An antibody against an Nmd3 N-terminal domain-containing protein

A phenylalanine sits in a loop near the start of the target, an Nmd3 N-terminal domain-containing protein from the DPANN group, and both chains of an antibody Fv gather around it. Basic and aromatic residues on nearby loops and strands make up much of the remaining site. Every structure and outcome described here is predicted by computation, and none is measured.

Target: MKKERHFGYYEAILQLREVNQDVLEFSLDEIEKRNVSIAKAVKLKTGVDYYLSDQQFTKALGKKLQKKFGGQLVVTAKLFGVRKGKEVYRVTVLFRVIHVKRGDTISYQGEEWLVKAITKHISAFNEHTKKKIHIQFKDARKIKVIS

Starting antibody: VH: QVQLVQSGAEVKKPGASVKVSCKASGYTFEFSYMSWVRQAPGQGLEWMGVIGHSGKTHYAQKLQGRVTMTTDTSTSTAYMELRSLRSDDTAVYYCARVFDAAMDVWGQGTTVTVSS VL: DIQMTQSPSSLSASVGDRVTITCRASEDIDLYLSWYQQKPGKAPKLLIYAINQLQTGVPSRFSGSGSGTDFTLTISSLQPEDFATYYCQQSRNGFTFGQGTKLEIK

Co-folded model of the target and the binder:
């Protein structure tokens, strides 16, 4: 913690959802390596929130997580207050692991699909019907991985 | 549910020491700051000091040299020891979790009475 | 040390009244101002942090305002459970509480 910061300081929240041990360890290793402070951690049934002292670091970590593990990344900002006429924002970085990867065969809505790409959604192809589908990350829990 | 539970009341003589415990539950103690605040009978709140997750402390100047704050992360417990007690140390002693520069959760308080 | 001065020291009011309590810091404390409520025999309870941020579970009749060195806690319509002592606190450098404002039923 820097001398001019107050106790329990944070300027960003890293929200990790549907993550495994590898994601957690990577996140904590990055935080420690960059000497970023954790002001609070909130453990949830489906994940954890880390309140972090560095906004730019947190945004960058979210991008690294998405690149390394795949999944949904959402960055939002919320007005926290006004300081000397300037607006002060705090950032929330949500990273949700999607447990489906390119090349998987999945069951979704009663059909079997081959996953072709994972970008801002899950793109899949039904080899029998020749149809394509885009599955939103919010619906990923409705997917069963067959292979 | 976040909860801070403090040790029981103490009666001490002048010159003695007191050590108050504060057991935390319902949150990740490892990443938190704990502050201690006291309140003499009929008086306002007086901040005593704060201890961070690394064990780093910052004490109120008035108490520097007489107070020691420690933590035991294995039991999620914070401790405050006040030495060389005087009658004007009679107070209720509170632990409080610090988050974002505010004391957002408080223990129930521990009454310490110093009398000859 | 940063000194915090509350005004008034005590106040009598009736249920339904609008109440204002002020707090002055001896120097600029940026956003680092909190308000606490304390009832007799109980621990303080955080109401407001960072000047105007309402703590979870605190009724919306409580609000905070101010900047720099001058801050105000407002209760828009007093309820019976609001009769208590109120403290402001700076957290820019260490922590310092105001001397308290006792709010009594008229």
């Amino acid at each position: 913690m820097k001398k001019e910061r107050h106790f329990g300081y944070y300027e960003a929240i890293l929200q990790l959802r549907e993550v495994n041990q590898d994601v957690l360890e990577f996140s904590l290793d990055e935080i420690e390596k960059r000497n970023v402070s954790i002001a609070k951690a909130v453990k949830l049934k489906t994940g954890v929130d880390y309140y972090l002292s560095d906004q730019q670091f947190t945004k960058a970590l979210g991008k690294k997580l998405q690149k390394k593990f795949g999944g949904q990344l959402v960055v939002t900002a919320k007005l926290f207050g006004v300081r000397k006429g300037k607006e002060v924002y705090r950032v929330t970085v949500l990273f949700r692991v999607i447990h489906v990867k390119r090349g998987d065969t999945i069951s979704y809505q009663g059909e079997e699909w081959l996953v072709k790409a994972i970008t801002k959604h899950i793109s899949a192809f039904n080899e029998h019907t020749k149809k394509k589908i885009h599955i939103q990350f919010k619906d990923a829990r409705k997917i069963k991985v067959i292979s | 549910q976040v909860q801070l539970v403090q040790s029981g009341a103490e009666v001490k003589k002048p010159g003695a020491s007191v050590k108050v415990s504060c057991k935390a539950s319902g949150y990740t103690f490892e990443f938190s700051y704990m502050s201690w605040v006291r309140q003499a009978p009929g008086q306002g709140l007086e901040w005593m000091g704060v201890i961070g997750h690394s064990g780093k402390t910052h004490y109120a100047q008035k108490l520097q040299g007489r107070v020691t704050m420690t933590t035991d992360t294995s039991t999620s417990t914070a401790y405050m020891e006040l030495r060389s007690l005087r009658s004007d140390d009679t107070a209720v002693y509170y632990c409080a979790r610090v988050f974002d520069a505010a004391m957002d959760v408080w223990g129930q308080g521990t009454t310490v009475t110093v009398s000859s | 040390d940063i000194q915090m001065t509350q005004s008034p020291s005590s106040l009598s009011a009736s249920v339904g009244d609008r109440v204002t309590i002020t707090c002055r810091a001896s120097e600029d404390i940026d956003l680092y101002l909190s308000w606490y409520q304390q009832k007799p025999g109980k621990a303080p309870k955080l109401l407001i942090y960072a000047i105007n941020q309402l703590q979870t579970g605190v009724p919306s009749r409580f609000s905070g305002s101010g900047s720099g060195t001058d801050f105000t806690l407002t209760i828009s319509s007093l309820q019976p459970e609001d009769f208590a002592t109120y403290y402001c606190q700076q957290s820019r450098n260490g922590f310092t509480f105001g001397q308290g404002t006792k709010l009594e039923i008229k």

Residues are numbered sequentially along each chain, not by an antibody scheme. Each variant is made from, and compared with, the best design so far, called the reference.

The first variant has arginine in place of heavy-chain Phe31 and phenylalanine in place of heavy-chain Val50, and it scores far below the reference. Phe31, in CDR-H1, lies against target Ile38 and Ala41, while Val50, in CDR-H2, meets the loop phenylalanine, target Phe7. The variant has no reliable binding model. Charge on a nonpolar patch or crowding around Phe7 could be responsible.

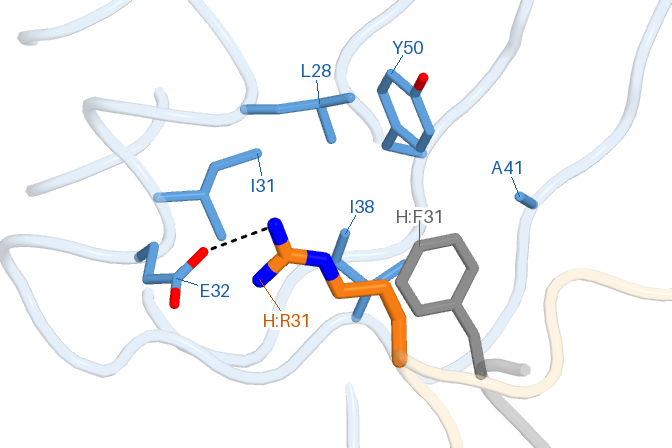
Arginine (orange) in place of heavy-chain Phe31 (gray), with target residues including Ile38, Ala41 and Tyr50 in blue. Throughout, dashed lines are the polar contacts of just the one model drawn; only those that persist from model to model count as bonds in the text.

With isoleucine in place of heavy-chain Tyr33 and tyrosine in place of heavy-chain Phe99, the design scores far below the reference. Tyr33 covers target Phe7 and Gly8, and Phe99, in CDR-H3, fits among target Tyr10, Ala39, Lys40 and Tyr51. The new placement is uncertain, leaving open whether the lost ring or the added hydroxyl matters more.

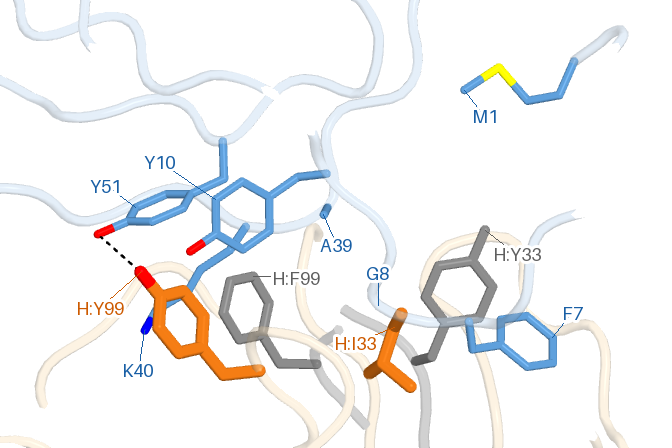
Isoleucine and tyrosine in place of heavy-chain Tyr33 and Phe99, near target Phe7, Tyr10 and Tyr51.

Phenylalanine in place of heavy-chain Thr28, with histidine in place of light-chain Arg92, scores far above the reference. Thr28 only grazes target Ala41 and Lys43, whereas the larger ring rests on both. In CDR-L3, Arg92 has no stable partner, but histidine lies against target Arg5 and makes side-chain and backbone hydrogen bonds with target Arg5 and His6. A mostly neutral, polar ring plausibly suits this basic loop, although neither mutation can be credited alone. Both are carried forward.

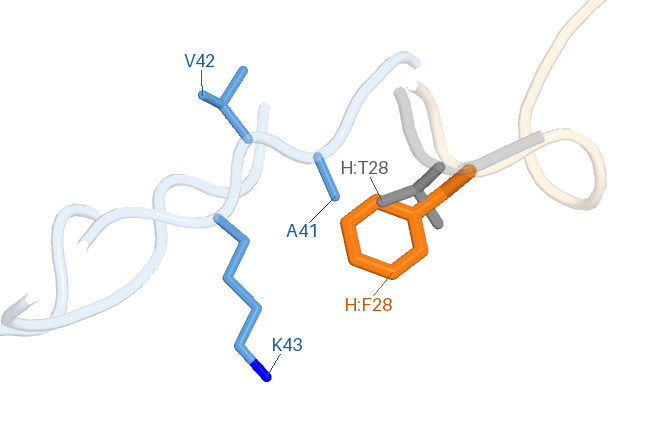
Phenylalanine in place of heavy-chain Thr28, beside target Ala41, Val42 and Lys43.

Glutamate in place of heavy-chain Val98 scores far below the reference. This CDR-H3 valine is part of the wall around target Phe7, and with glutamate no dependable complex is predicted. The likely cost is stripping water from a carboxylate to set it against a nonpolar ring.

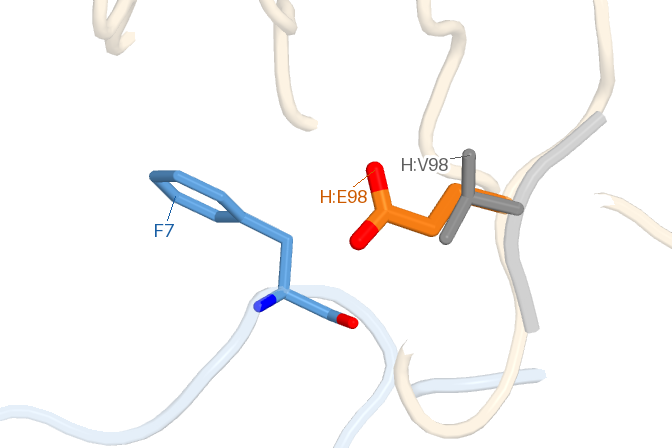
Glutamate in place of heavy-chain Val98, next to target Phe7.

A variant with lysine in place of heavy-chain Tyr33 and histidine in place of heavy-chain Asp100 scores far below the reference. Tyr33 by now hydrogen-bonds to target Glu4 as well as covering Phe7 and Gly8. Asp100 forms a salt bridge with target Arg90, touches Tyr10 and pairs its backbone with Gly8. The new contacts cannot be assigned reliably, but losing either the aromatic cover or the charge pair could matter.

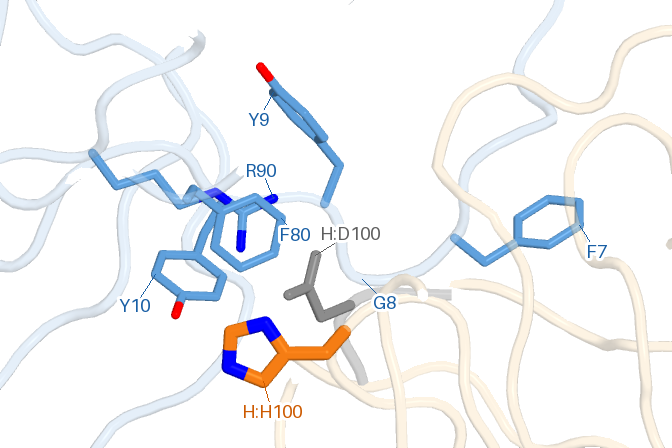
Histidine in place of heavy-chain Asp100, laid onto the earlier design's pose, with target Gly8, Tyr10 and Arg90.

Arginines in place of light-chain His92 and Asn93 give a variant that scores below the reference. The histidine's hydrogen bonds to target Arg5 and His6 disappear. Arg92 merely brushes Arg5, and position 93 loses its faint contact with it. A few heavy-chain contacts are gained, but the added positive charge probably sits poorly beside a basic loop.

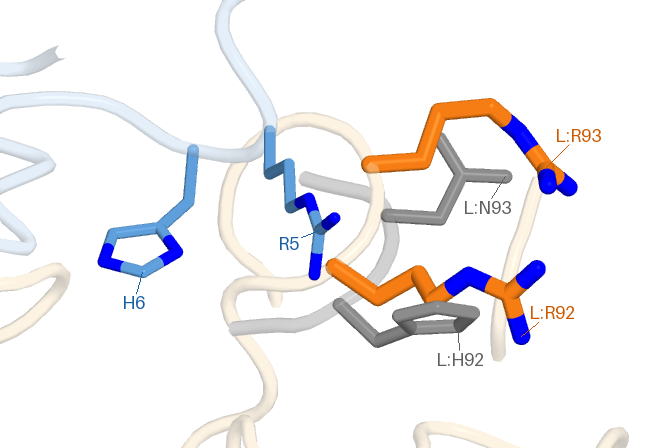
Arginines in place of light-chain His92 and Asn93, near target Arg5 and His6.

Glutamate in place of light-chain Asp30 scores about level with the reference. Either acid at this CDR-L1 position lies against target Arg83 and forms a salt bridge, suggesting that the flexible arginine accommodates both lengths. Aspartate stays.

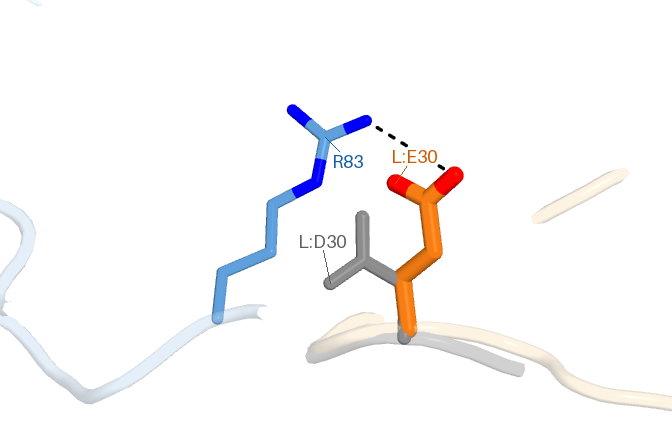
Glutamate in place of light-chain Asp30, with target Arg83.

With isoleucine in place of both heavy-chain Phe28 and light-chain Leu31, the design scores above the reference. Ile28 keeps the contact with target Ala41 and meets Val42 where the ring met Lys43. Ile31 settles against target Arg83, which leucine only skims. These beta-branched side chains may fit the target's strands more closely, though their shares cannot be separated. Both enter the reference.

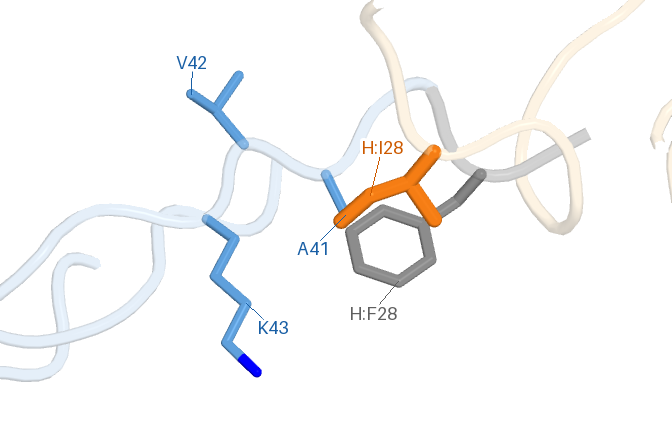
Isoleucine in place of heavy-chain Phe28, along target Ala41, Val42 and Lys43.

Aspartate in place of heavy-chain His58, together with tryptophan in place of heavy-chain Asp100, scores below the reference. Asp58, in CDR-H2, still touches target Phe7 and turns a contact with target Lys3 into a salt bridge. Trp100 keeps the backbone bond to target Gly8, spreads over Tyr9, Tyr10 and Phe80, and hydrogen-bonds to the Tyr10 backbone. The salt bridge to target Arg90 is gone, however, and that loss may outweigh the added contacts.

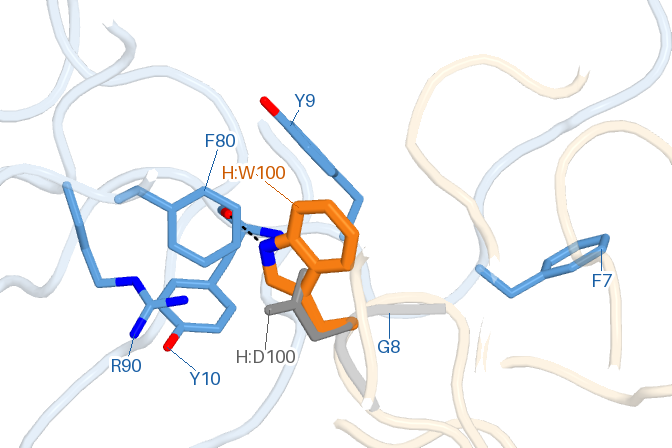
Tryptophan in place of heavy-chain Asp100, among target Tyr9, Tyr10, Phe80 and Arg90.

The next variant, with leucine in place of heavy-chain Phe99 and tryptophan in place of light-chain Phe95, scores far below the reference. Leucine retains target Tyr10, Ala39 and Lys40 but no longer reaches Tyr51. Trp95, in CDR-L3, still meets target Phe7, while light-chain His92 loses a hydrogen bond to target Arg5. An underfilled pocket and a crowded loop are both plausible causes.

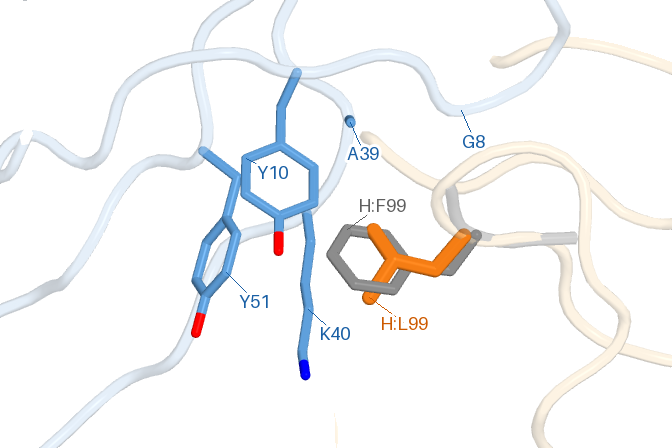
Leucine in place of heavy-chain Phe99, with target Tyr10, Ala39, Lys40 and Tyr51.

Phenylalanine in place of light-chain His92 scores below the reference. The new ring rests on target Arg5 and His6 and keeps a backbone hydrogen bond to His6, but cannot make histidine's side-chain bonds. Light-chain Tyr49 also leaves target Phe80. This single mutation suggests that histidine's nitrogens supply something a ring alone does not.

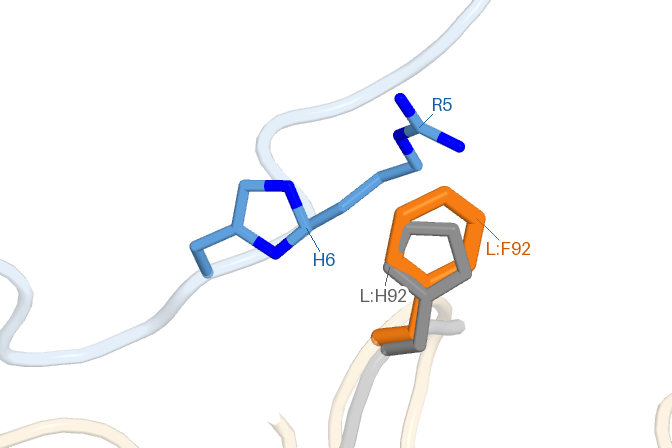
Phenylalanine in place of light-chain His92, beside target Arg5 and His6.

Isoleucine in place of light-chain Tyr32, with arginine in place of light-chain His92, scores about the same as the reference. Position 32, in CDR-L1, trades its contact and hydrogen bond with target His6 for packing against Tyr9 and Phe80. Arg92 touches His6 without the histidine's hydrogen bonds. Elsewhere, heavy-chain Phe31 gains target Tyr50, and heavy-chain Tyr33 gains target Ser37 and Ala39, so new contacts may offset the lost bonds. Neither mutation is kept.

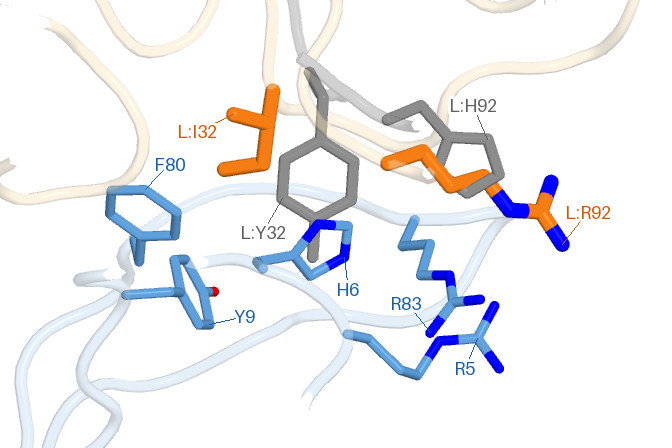
Isoleucine and arginine in place of light-chain Tyr32 and His92, near target His6, Tyr9 and Phe80.

With valine in place of light-chain Ile31 and asparagine in place of light-chain Tyr32, the variant scores far below the reference. Valine falls short of target Arg83. Asparagine hydrogen-bonds to target His6 but lacks the ring's packing, and light-chain His92 loses hydrogen bonds to Arg5 and His6. Shrinking both neighbours seems to loosen this side of the modelled interface.

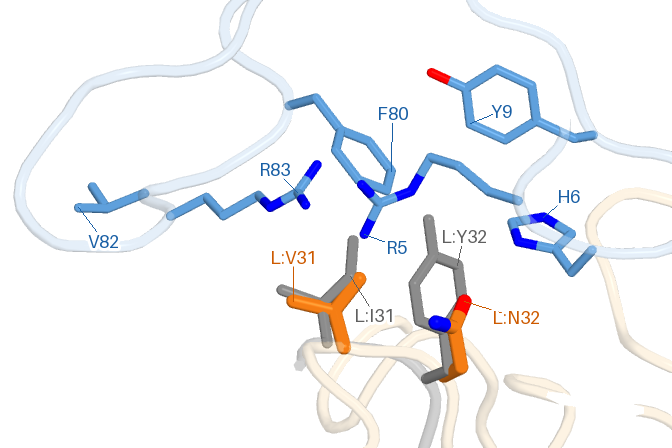
Valine and asparagine in place of light-chain Ile31 and Tyr32, with target His6, Tyr9 and Arg83.

Tyrosine in place of heavy-chain Phe99, paired with serine in place of light-chain Phe95, scores far below the reference. Tyr99 keeps target Tyr10 and Lys40 but loses Ala39 and Tyr51, as though the hydroxyl prevents the ring from seating fully. The small serine gives up the contact with target Phe7. Either change could account for the drop.

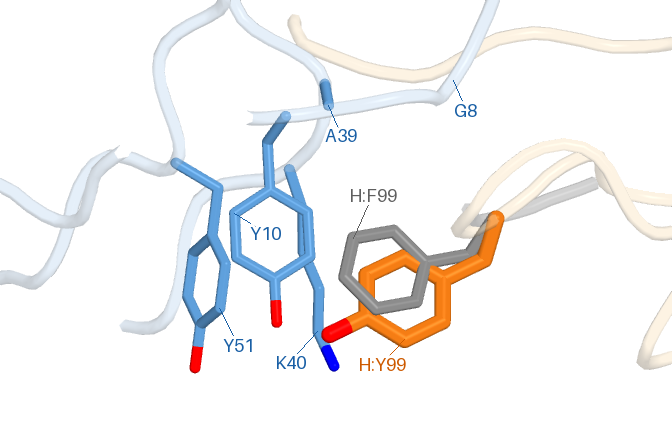
Tyrosine in place of heavy-chain Phe99, with target Tyr10, Ala39, Lys40 and Tyr51.

Phenylalanine in place of light-chain Tyr32 scores above the reference. Removing the hydroxyl ends a hydrogen bond to target His6, yet the ring stays against that residue and now also meets target Tyr9 and Arg83. Light-chain Ile31, light-chain Asn93 and heavy-chain Phe31 gain contacts with target Tyr9, Arg5 and Tyr50, respectively. Closer packing appears to be worth more here than the hydrogen bond, and Phe32 is carried forward.

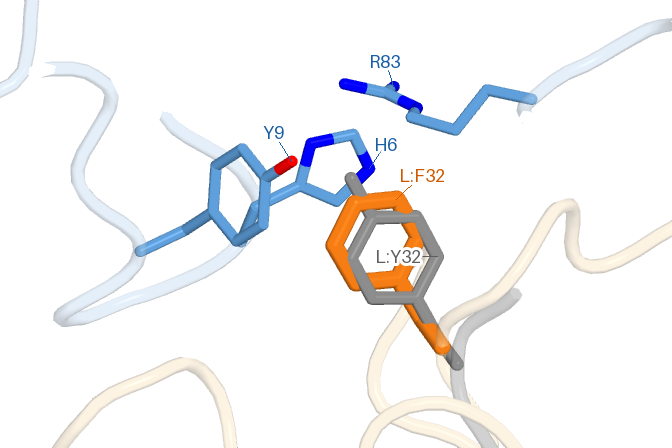
Phenylalanine in place of light-chain Tyr32, among target His6, Tyr9 and Arg83.

A variant with asparagine in place of heavy-chain Phe31 and glycine in place of heavy-chain His58 scores below the reference. Asn31 still touches target Ile38 and Ala41 but misses Tyr50, and glycine has no side chain to offer target Phe7. Reduced packing at either site probably contributes.

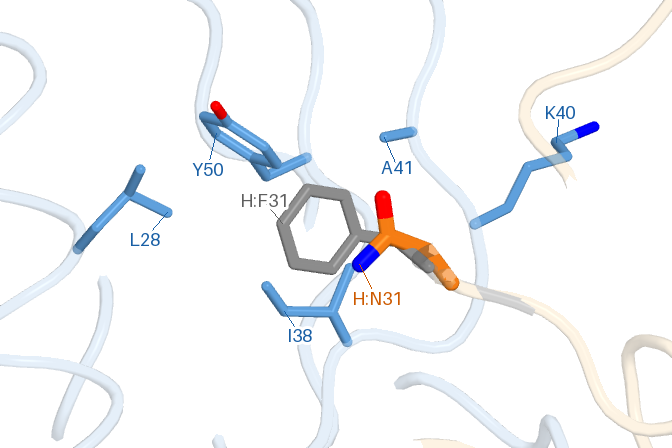
Asparagine in place of heavy-chain Phe31, near target Ile38, Ala41 and Tyr50.

The best design overall carries heavy-chain Ile28 and light-chain Ile31, Phe32 and His92. It scores far above the starting antibody, and its interface is predicted with confidence.

Final antibody: VH: QVQLVQSGAEVKKPGASVKVSCKASGYIFEFSYMSWVRQAPGQGLEWMGVIGHSGKTHYAQKLQGRVTMTTDTSTSTAYMELRSLRSDDTAVYYCARVFDAAMDVWGQGTTVTVSS VL: DIQMTQSPSSLSASVGDRVTITCRASEDIDIFLSWYQQKPGKAPKLLIYAINQLQTGVPSRFSGSGSGTDFTLTISSLQPEDFATYYCQQSHNGFTFGQGTKLEIK

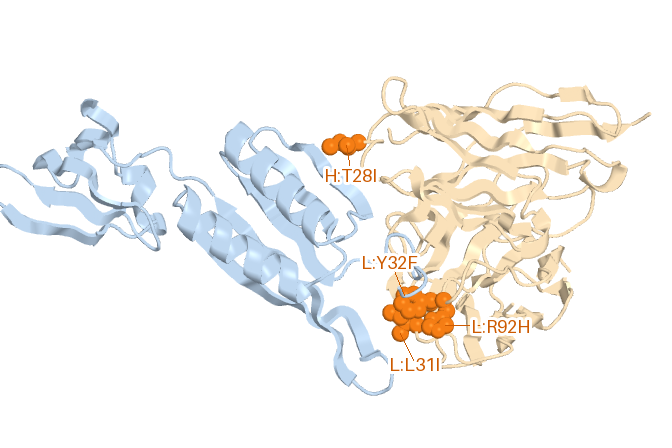
The whole final complex, with the target pale blue, the antibody pale orange and the side chains that differ from the start as orange spheres.

The predictions favor an uncharged, largely hydrophobic enclosure for target Phe7, built from heavy-chain Tyr33, Val50, His58 and Val98 and light-chain Phe95. They also favor keeping heavy-chain Phe99 between target Tyr10 and Tyr51, heavy-chain Phe31 against target Ile38 and Tyr50, and heavy-chain Asp100 opposite target Arg90, although these residues are only ever changed alongside another.

Around that core, the preferred choices are a hydrophobic side chain at heavy-chain 28, either acid at light-chain 30, isoleucine at light-chain 31 and phenylalanine at light-chain 32. Hydrogen-bonding histidine suits light-chain 92, though arginine keeps level when paired with light-chain Ile32. The predictions discourage new charge beside target Phe7, paired arginines facing target Arg5, and small side chains in place of the rings that line the interface.